# Substitutions in a minibinder against a pentapeptide repeat protein

A tyrosine is the only aromatic residue at this site, set among loops rich in aspartate, serine and other small residues, with a few basic side chains. The target is a pentapeptide repeat-containing protein from the uncultured marine crenarchaeote HF4000_APKG2O16.

Target sequence: MDKERFPDNYAVKKQKADLSGADLSGADLSGADLRGANLTNADLSGANLSGANLSNASLTRADLSNVSLTRADLSGANLFRANLRRANLYYADLTEANLTEANLNNTDLTDADLTDADLTKANLTYAKGLDQH

Starting binder, a helical minibinder of 94 residues: SEEEELEEAKEEIKELIEEFAKKGKPTKEDLEKEAEEVKKILKKAKSKKALKKIYRLFMLAISKALKKIKDPEEKEAVEAVTKLAAKAYKELRQ

Co-folded model of the target and the binder:
Amino acid sequence: MDKERFPDNYAVKKQKADLSGADLSGADLSGADLRGANLTNADLSGANLSGANLSNASLTRADLSNVSLTRADLSGANLFRANLRRANLYYADLTEANLTEANLNNTDLTDADLTDADLTKANLTYAKGLDQH
Amino acid sequence: SEEEELEEAKEEIKELIEEFAKKGKPTKEDLEKEAEEVKKILKKAKSKKALKKIYRLFMLAISKALKKIKDPEEKEAVEAVTKLAAKAYKELRQ
């Protein structure tokens, strides 16, 4: 666990932060300002990112399993091969997001905005809310 | 300035949500009044870019409030603001 890099939520709330490979599992990042952050390969499993701003963040290959992203802003985010299994994306903004090859198994996408998102080769098995698109 | 407008909206949104949560389970009339207040705040936006930013401030404030609230009826009230803000945003961005 990489707690010395992230002693409190203030360090994680910085726009364009470099958090690649960070262990943020279970962290309370609700409302964090992570615009443009580098979260490539980060472990965010089980974290609370409700209402967070992750617009244009890199989340390539991040573990976002079981995460709450309700009402989060992921517009333009790069989620290539991200693990979003069982994530809650209720009312999330995913406009223009790259979800290519992402695992969205058992996600809740109810009322998420997927306009112009790229879902090529994403695993959408048991995802909720896709029929609204 | 845009930053001053957003900061004013942020405070208005926080107060609106806090007062609405105190009502507990909202009536239909409570929801109609809240919908008008939500729309009023969003209408202060002078551009589509500002409109989206104010909408995102609602989503942030709702998420912060839900983290702190324990009472299920107050939670229900604050969750309803999600739907009201989303509906108003969709109407105004057209």

None of these binders has been made or assayed; all structures and outcomes are computed. Each mutant is built from, and compared with, the best design so far, called the template.

## K53E

Problem: Hypothetically, would K53E make this binder worse at binding the target or better?

Solution: Better, by prediction. The starting design has no reliable placement on the target, whereas this mutant does. Binder E53, in helix 3, makes no lasting target contact, so the contacts leave the gain from this charge reversal unexplained. K53E enters the template.

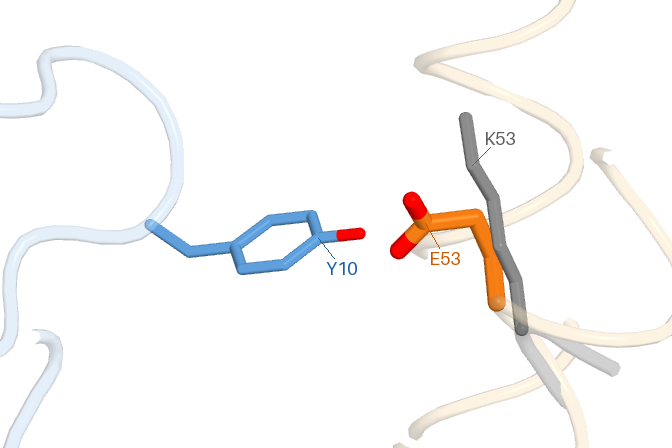
K53E near target Y10, with the old side chain gray, the new one orange and target residues blue. Here and below, any dashes link polar atoms that lie close in one sampled model; the text goes by what most predictions agree on, which may be fewer bonds.

## E7R and M59H

Problem: If the binder carried E7R and M59H, would its binding get stronger?

Solution: No, it is predicted to weaken greatly. In the template, E7 in helix 1 has no steady partner, while M59 in helix 3 lies against target R71. The mutant has no dependable binding position. Histidine may fit along the arginine less well than flexible methionine, but neither substitution is tested alone. Both are dropped.

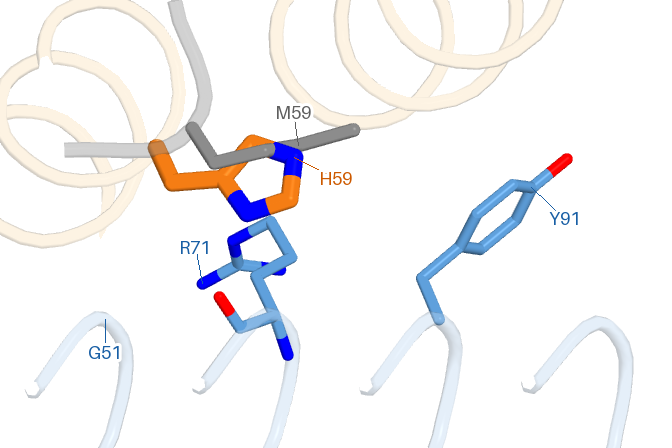
M59H with target G51, R71 and Y91.

## K90R

Problem: Does binding rise after K90R?

Solution: Yes, predicted binding rises. Binder K90, in helix 4, simply rests against target D113. Arginine forms a salt bridge with D113 and a hydrogen bond to the backbone of target D111, probably because its broad guanidinium group can serve two acceptors at once. K90R is kept.

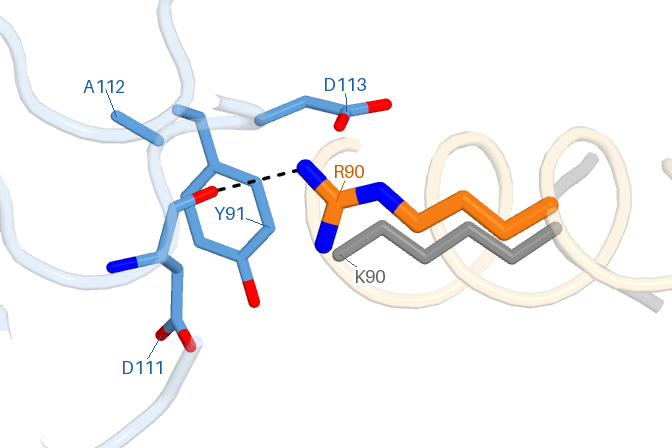
K90R with target Y91, D111, A112 and D113.

## R93K

Problem: How does the R93K mutant compare with the template in affinity?

Solution: Its predicted affinity falls far short. Binder R93, near the end of helix 4, forms a salt bridge with target D113, and with lysine the binder no longer docks convincingly. The charge is unchanged, which suggests that arginine's reach or hydrogen-bonding geometry matters. R93 stays.

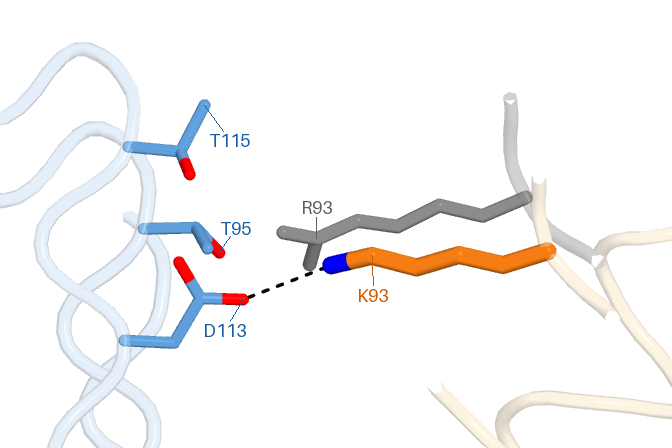
R93K with target T95, D113 and T115.

## T82A

Problem: Would T82A make binding worse or better?

Solution: Much worse, as modelled. Binder T82, in helix 4, nestles against target R71 and Y91, and the mutant's placement is uncertain. Alanine lacks threonine's hydroxyl and branching methyl, so it probably cannot fill the space beside these two large side chains. The template keeps T82.

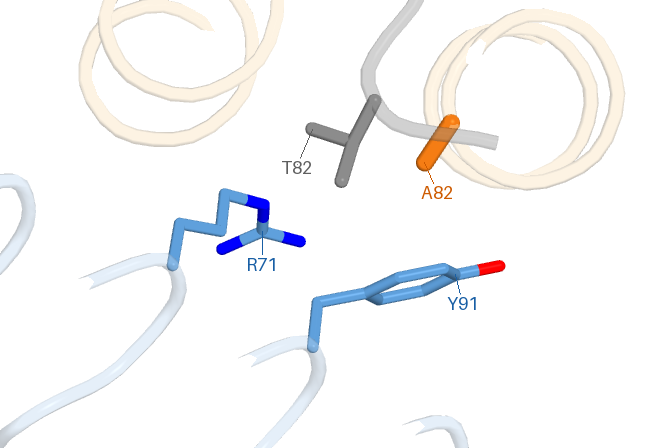
T82A with target R71 and Y91.

## L60F and R93L

Problem: If the binder carried L60F and R93L, would it hold the target more tightly?

Solution: No, a far weaker hold is predicted. Binder L60, in helix 3, covers target G31, and binder R93 pairs with target D113. No reliable complex emerges for the mutant. Phenylalanine adds bulk and leucine removes a charge, but this pair alone cannot separate their effects. Neither is kept.

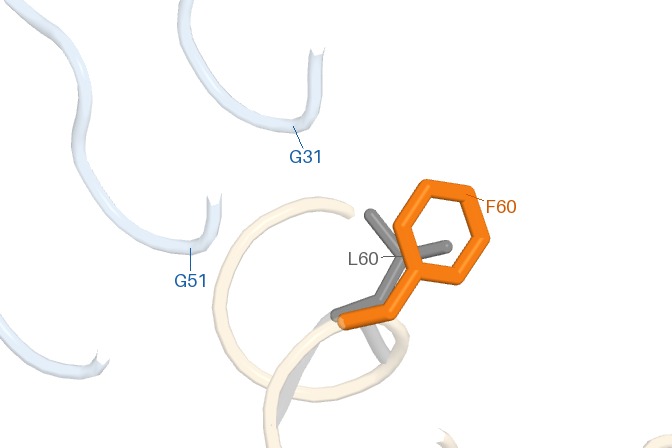
L60F with target G31 and G51.

## R93L

Problem: Does binding rise after R93L alone?

Solution: No, computed binding falls steeply. Leucine cannot replace the salt bridge to target D113, and the binder again lacks a settled position. This substitution is enough to account for the preceding loss, leaving the effect of L60F unknown. The template is unchanged.

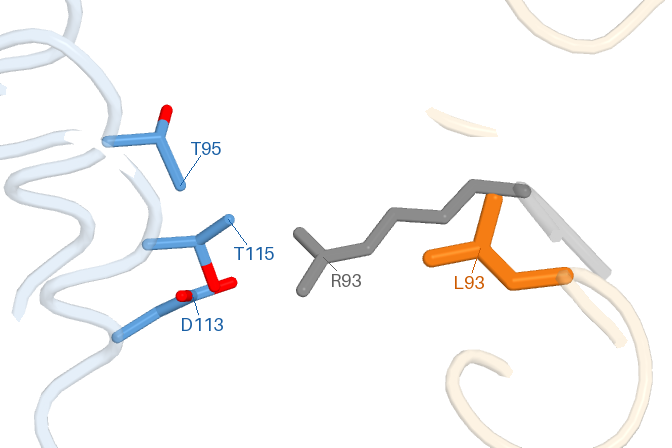
R93L with target T95, D113 and T115.

## A86I

Problem: How does the affinity of A86I compare with the template's?

Solution: It is predicted to be far lower. Binder A86, in helix 4, sits against target Y91, and with isoleucine no trustworthy arrangement is found. The helix probably passes so close to the ring that a branched side chain has no room. A86 remains.

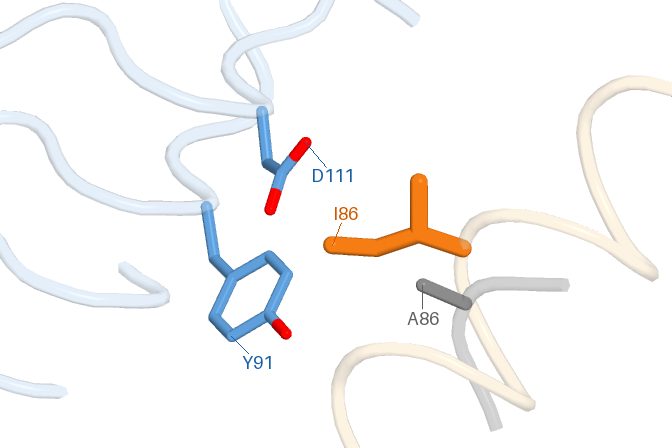
A86I with target Y91 and D111.

## R90A

Problem: Hypothetically, would R90A leave the binder worse or better?

Solution: Far worse, in the prediction. Alanine can make neither arginine's salt bridge to target D113 nor its hydrogen bond to the D111 backbone, and the docking becomes uncertain. Together with K90R, this suggests that the position needs a long, positive side chain, preferably arginine. R90 stays.

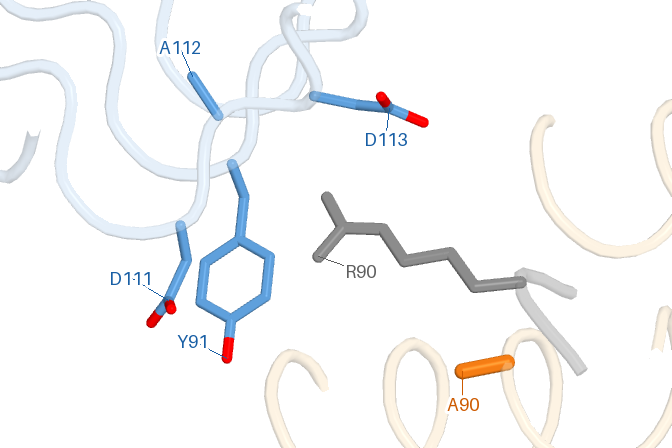
R90A with target Y91, D111, A112 and D113.

## S63T

Problem: If the binder carried S63T, would its binding get stronger?

Solution: Yes, it is expected to strengthen. Binder S63, in helix 3, hydrogen-bonds to target R71. Threonine preserves that bond and also fits against target S50 and G51. Its extra methyl group seems to fill space over these small residues without sacrificing the hydroxyl. S63T joins the template.

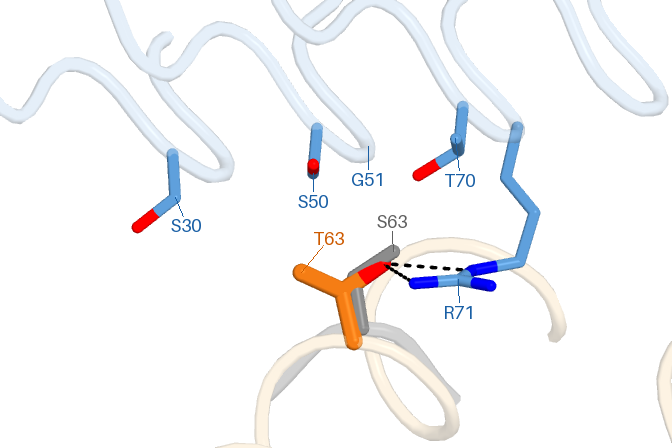
S63T with target S30, S50, G51, T70 and R71.

## R56W

Problem: Does binding rise after R56W?

Solution: No, predicted binding stays about flat. Binder R56, in helix 3, leans on target N53. Tryptophan retains that contact and adds a hydrogen bond to the backbone of target G51, while binder E53 gains a salt bridge with target R35. Why these additions bring no clear benefit is not evident. The template stays as it is.

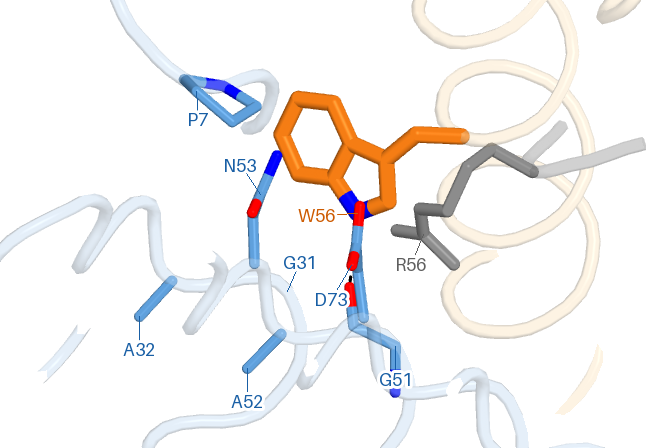
R56W with target residues including G51, A52 and N53.

## L60K

Problem: How does the L60K mutant compare with the template in affinity?

Solution: It falls short in the model. Binder L60 lies on target G31, whereas lysine only grazes G31 and G51. Glycine leaves the backbone exposed for a side chain to cover, and looser coverage may explain the loss. L60 is retained.

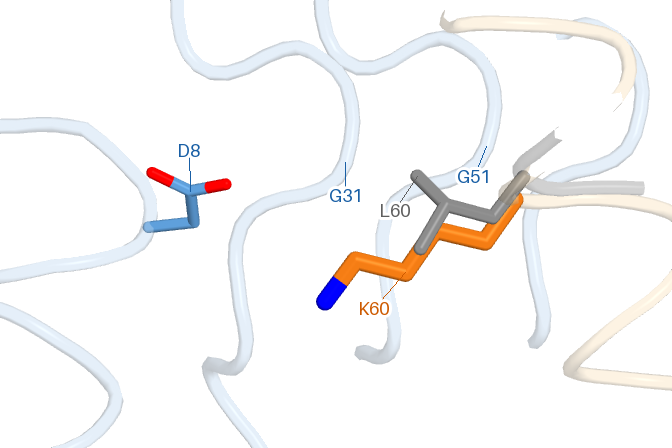
L60K with target D8, G31 and G51.

## A86D

Problem: Would A86D make binding worse or better?

Solution: Much worse, by prediction. Aspartate still touches target Y91, as alanine does, but it brings a carboxylate against an aromatic ring on an acidic surface. Since isoleucine also fares badly, size is a plausible shared cause, with charge perhaps adding to the cost. A86D is discarded.

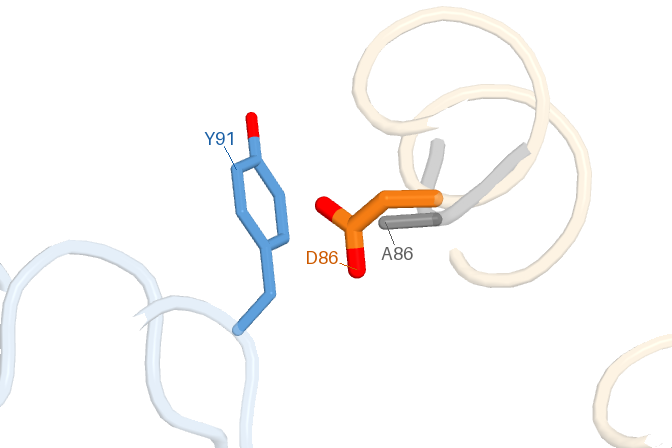
A86D with target Y91.

## A50M

Problem: If the binder carried A50M, would its binding get stronger?

Solution: No, computed binding stays about the same. Neither alanine nor methionine at this helix 3 position keeps any contact with the target, so the longer side chain presumably has nothing to grip. The template keeps A50.

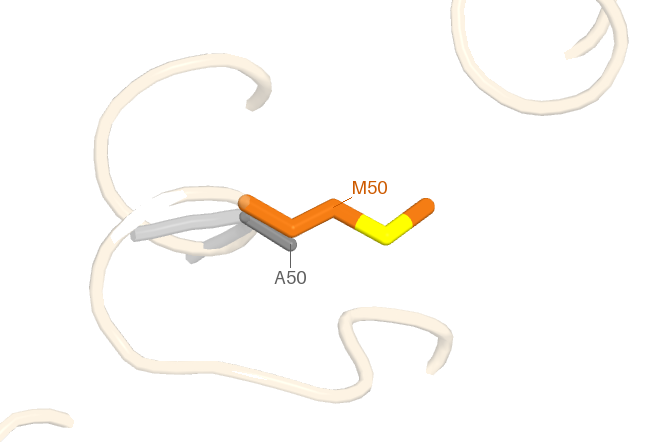
A50M, with no target residue close enough to be drawn.

## Y55K

Problem: Does binding rise after Y55K?

Solution: No, it is predicted to fall. Binder Y55, in helix 3, has no consistent target contact. Lysine forms a salt bridge with target D93, but binder K52 loses its own bridge to that aspartate. One bridge thus replaces another, which does not by itself explain the decline. The template is unchanged.

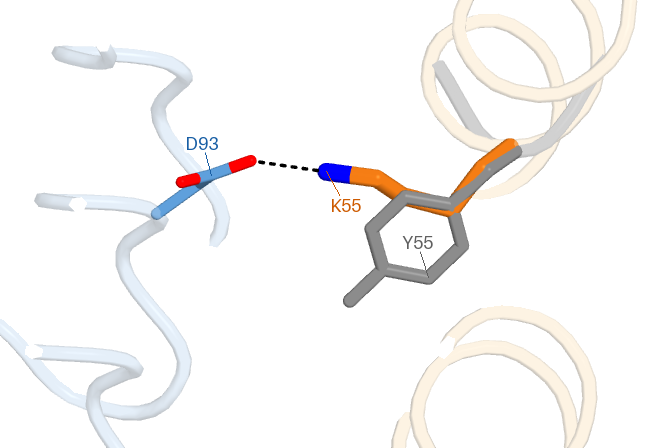
Y55K with target D93.

## Y55K and R56W

Problem: How does a mutant with both Y55K and R56W compare with the template in affinity?

Solution: It is predicted to outperform the template. Binder K55 again takes target D93 from binder K52. Binder W56 keeps the contact that arginine makes with target N53, bonds to the G51 backbone and now also lies against target D33. Elsewhere, binder E53 gains its bridge to target R35, and binder T63 loses touch with target G51.

Alone, Y55K is harmful and R56W neutral, so the gain belongs to the pair. Replacing the neighbouring tyrosine may let the indole ring settle more broadly on the loops. Both substitutions are carried forward.

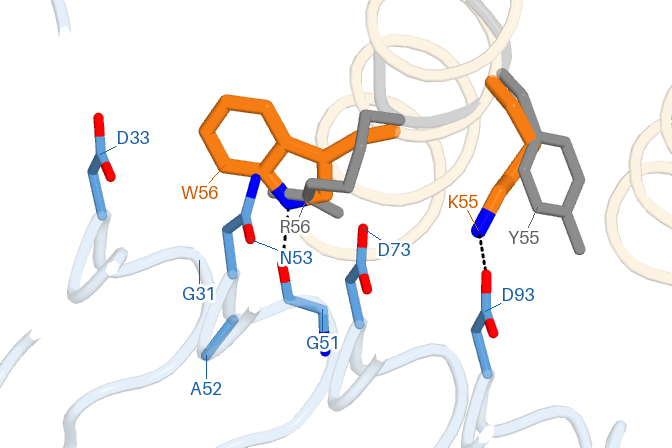
Y55K and R56W with target residues including D33, G51, N53 and D93.

## E79W

Problem: Hypothetically, would E79W make this binder worse or better?

Solution: Far worse, as computed. Binder E79, in helix 4, forms a salt bridge with target R71. Tryptophan presses against target R71 and Y90 instead, and that packing apparently cannot make up for the lost charge pair. E79 stays.

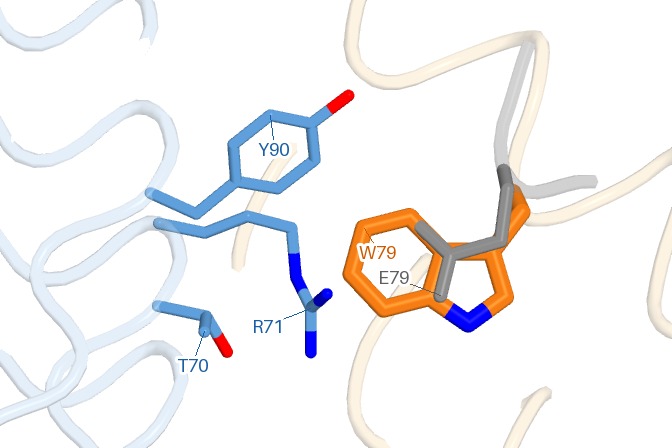
E79W with target T70, R71 and Y90.

## L60K alongside K55 and W56

Problem: If the present template carried L60K, would its binding get stronger?

Solution: No, predicted binding stays about the same. This time lysine rests on target G31, as leucine does, which suggests that covering the glycine matters more than which of the two does it. Nearby binder W56 may help position the lysine, though no mutant isolates that effect. L60K is not adopted.

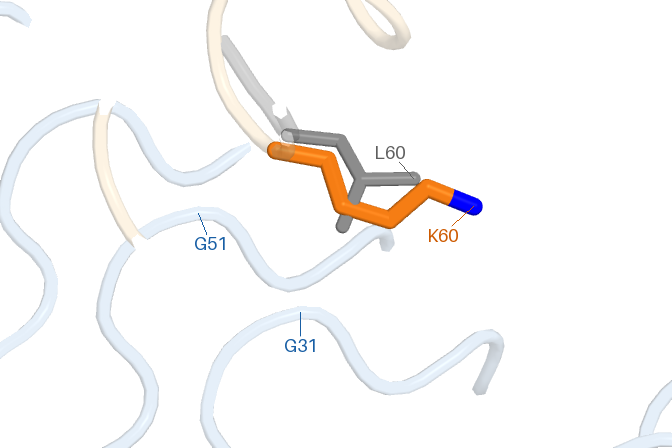
L60K with target G31 and G51.

## The resulting design

The best design carries K53E, Y55K, R56W, S63T and K90R. It is predicted to bind far better than the start, with a confidently modelled interface.

Final sequence: SEEEELEEAKEEIKELIEEFAKKGKPTKEDLEKEAEEVKKILKKAKSKKALKEIKWLFMLAITKALKKIKDPEEKEAVEAVTKLAAKAYRELRQ

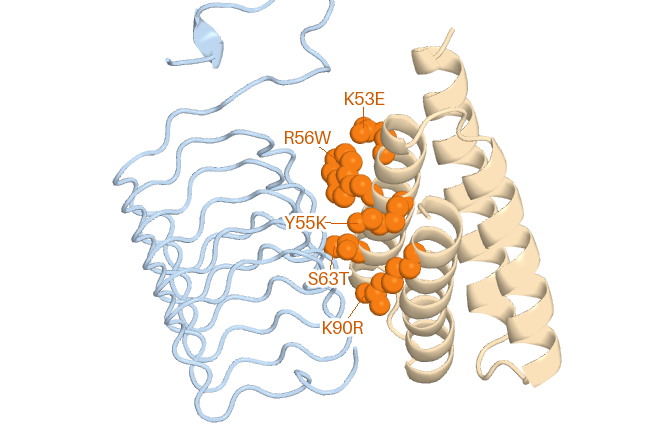
The whole final complex, with the target pale blue, the binder pale orange and side chains that differ from the start as orange spheres.

## What does this target want from a binder?

The predictions favor an interface in which helices 3 and 4 surround target R71. Binder E79 supplies the opposite charge, T63 offers a hydrogen bond, and M59, I62 and T82 provide packing. Target Y91 meets binder T82, K83 and A86, and appears to need a very small side chain at position 86. At target D113, arginine is favored over lysine at both binder positions 90 and 93.

Along helix 3, the predictions favor threonine at 63, a side chain at 60 that covers target G31, and lysine at 55 together with tryptophan at 56. Glutamate is preferred to lysine at 53 and ends up paired with target R35, although its benefit appears before that bridge does.

The predictions argue against replacing either binder arginine at 90 or 93, enlarging A86, trimming T82, or trading the charge of E79 for bulk. They also favor judging neighbouring substitutions together, since a new contact may help only in the right company.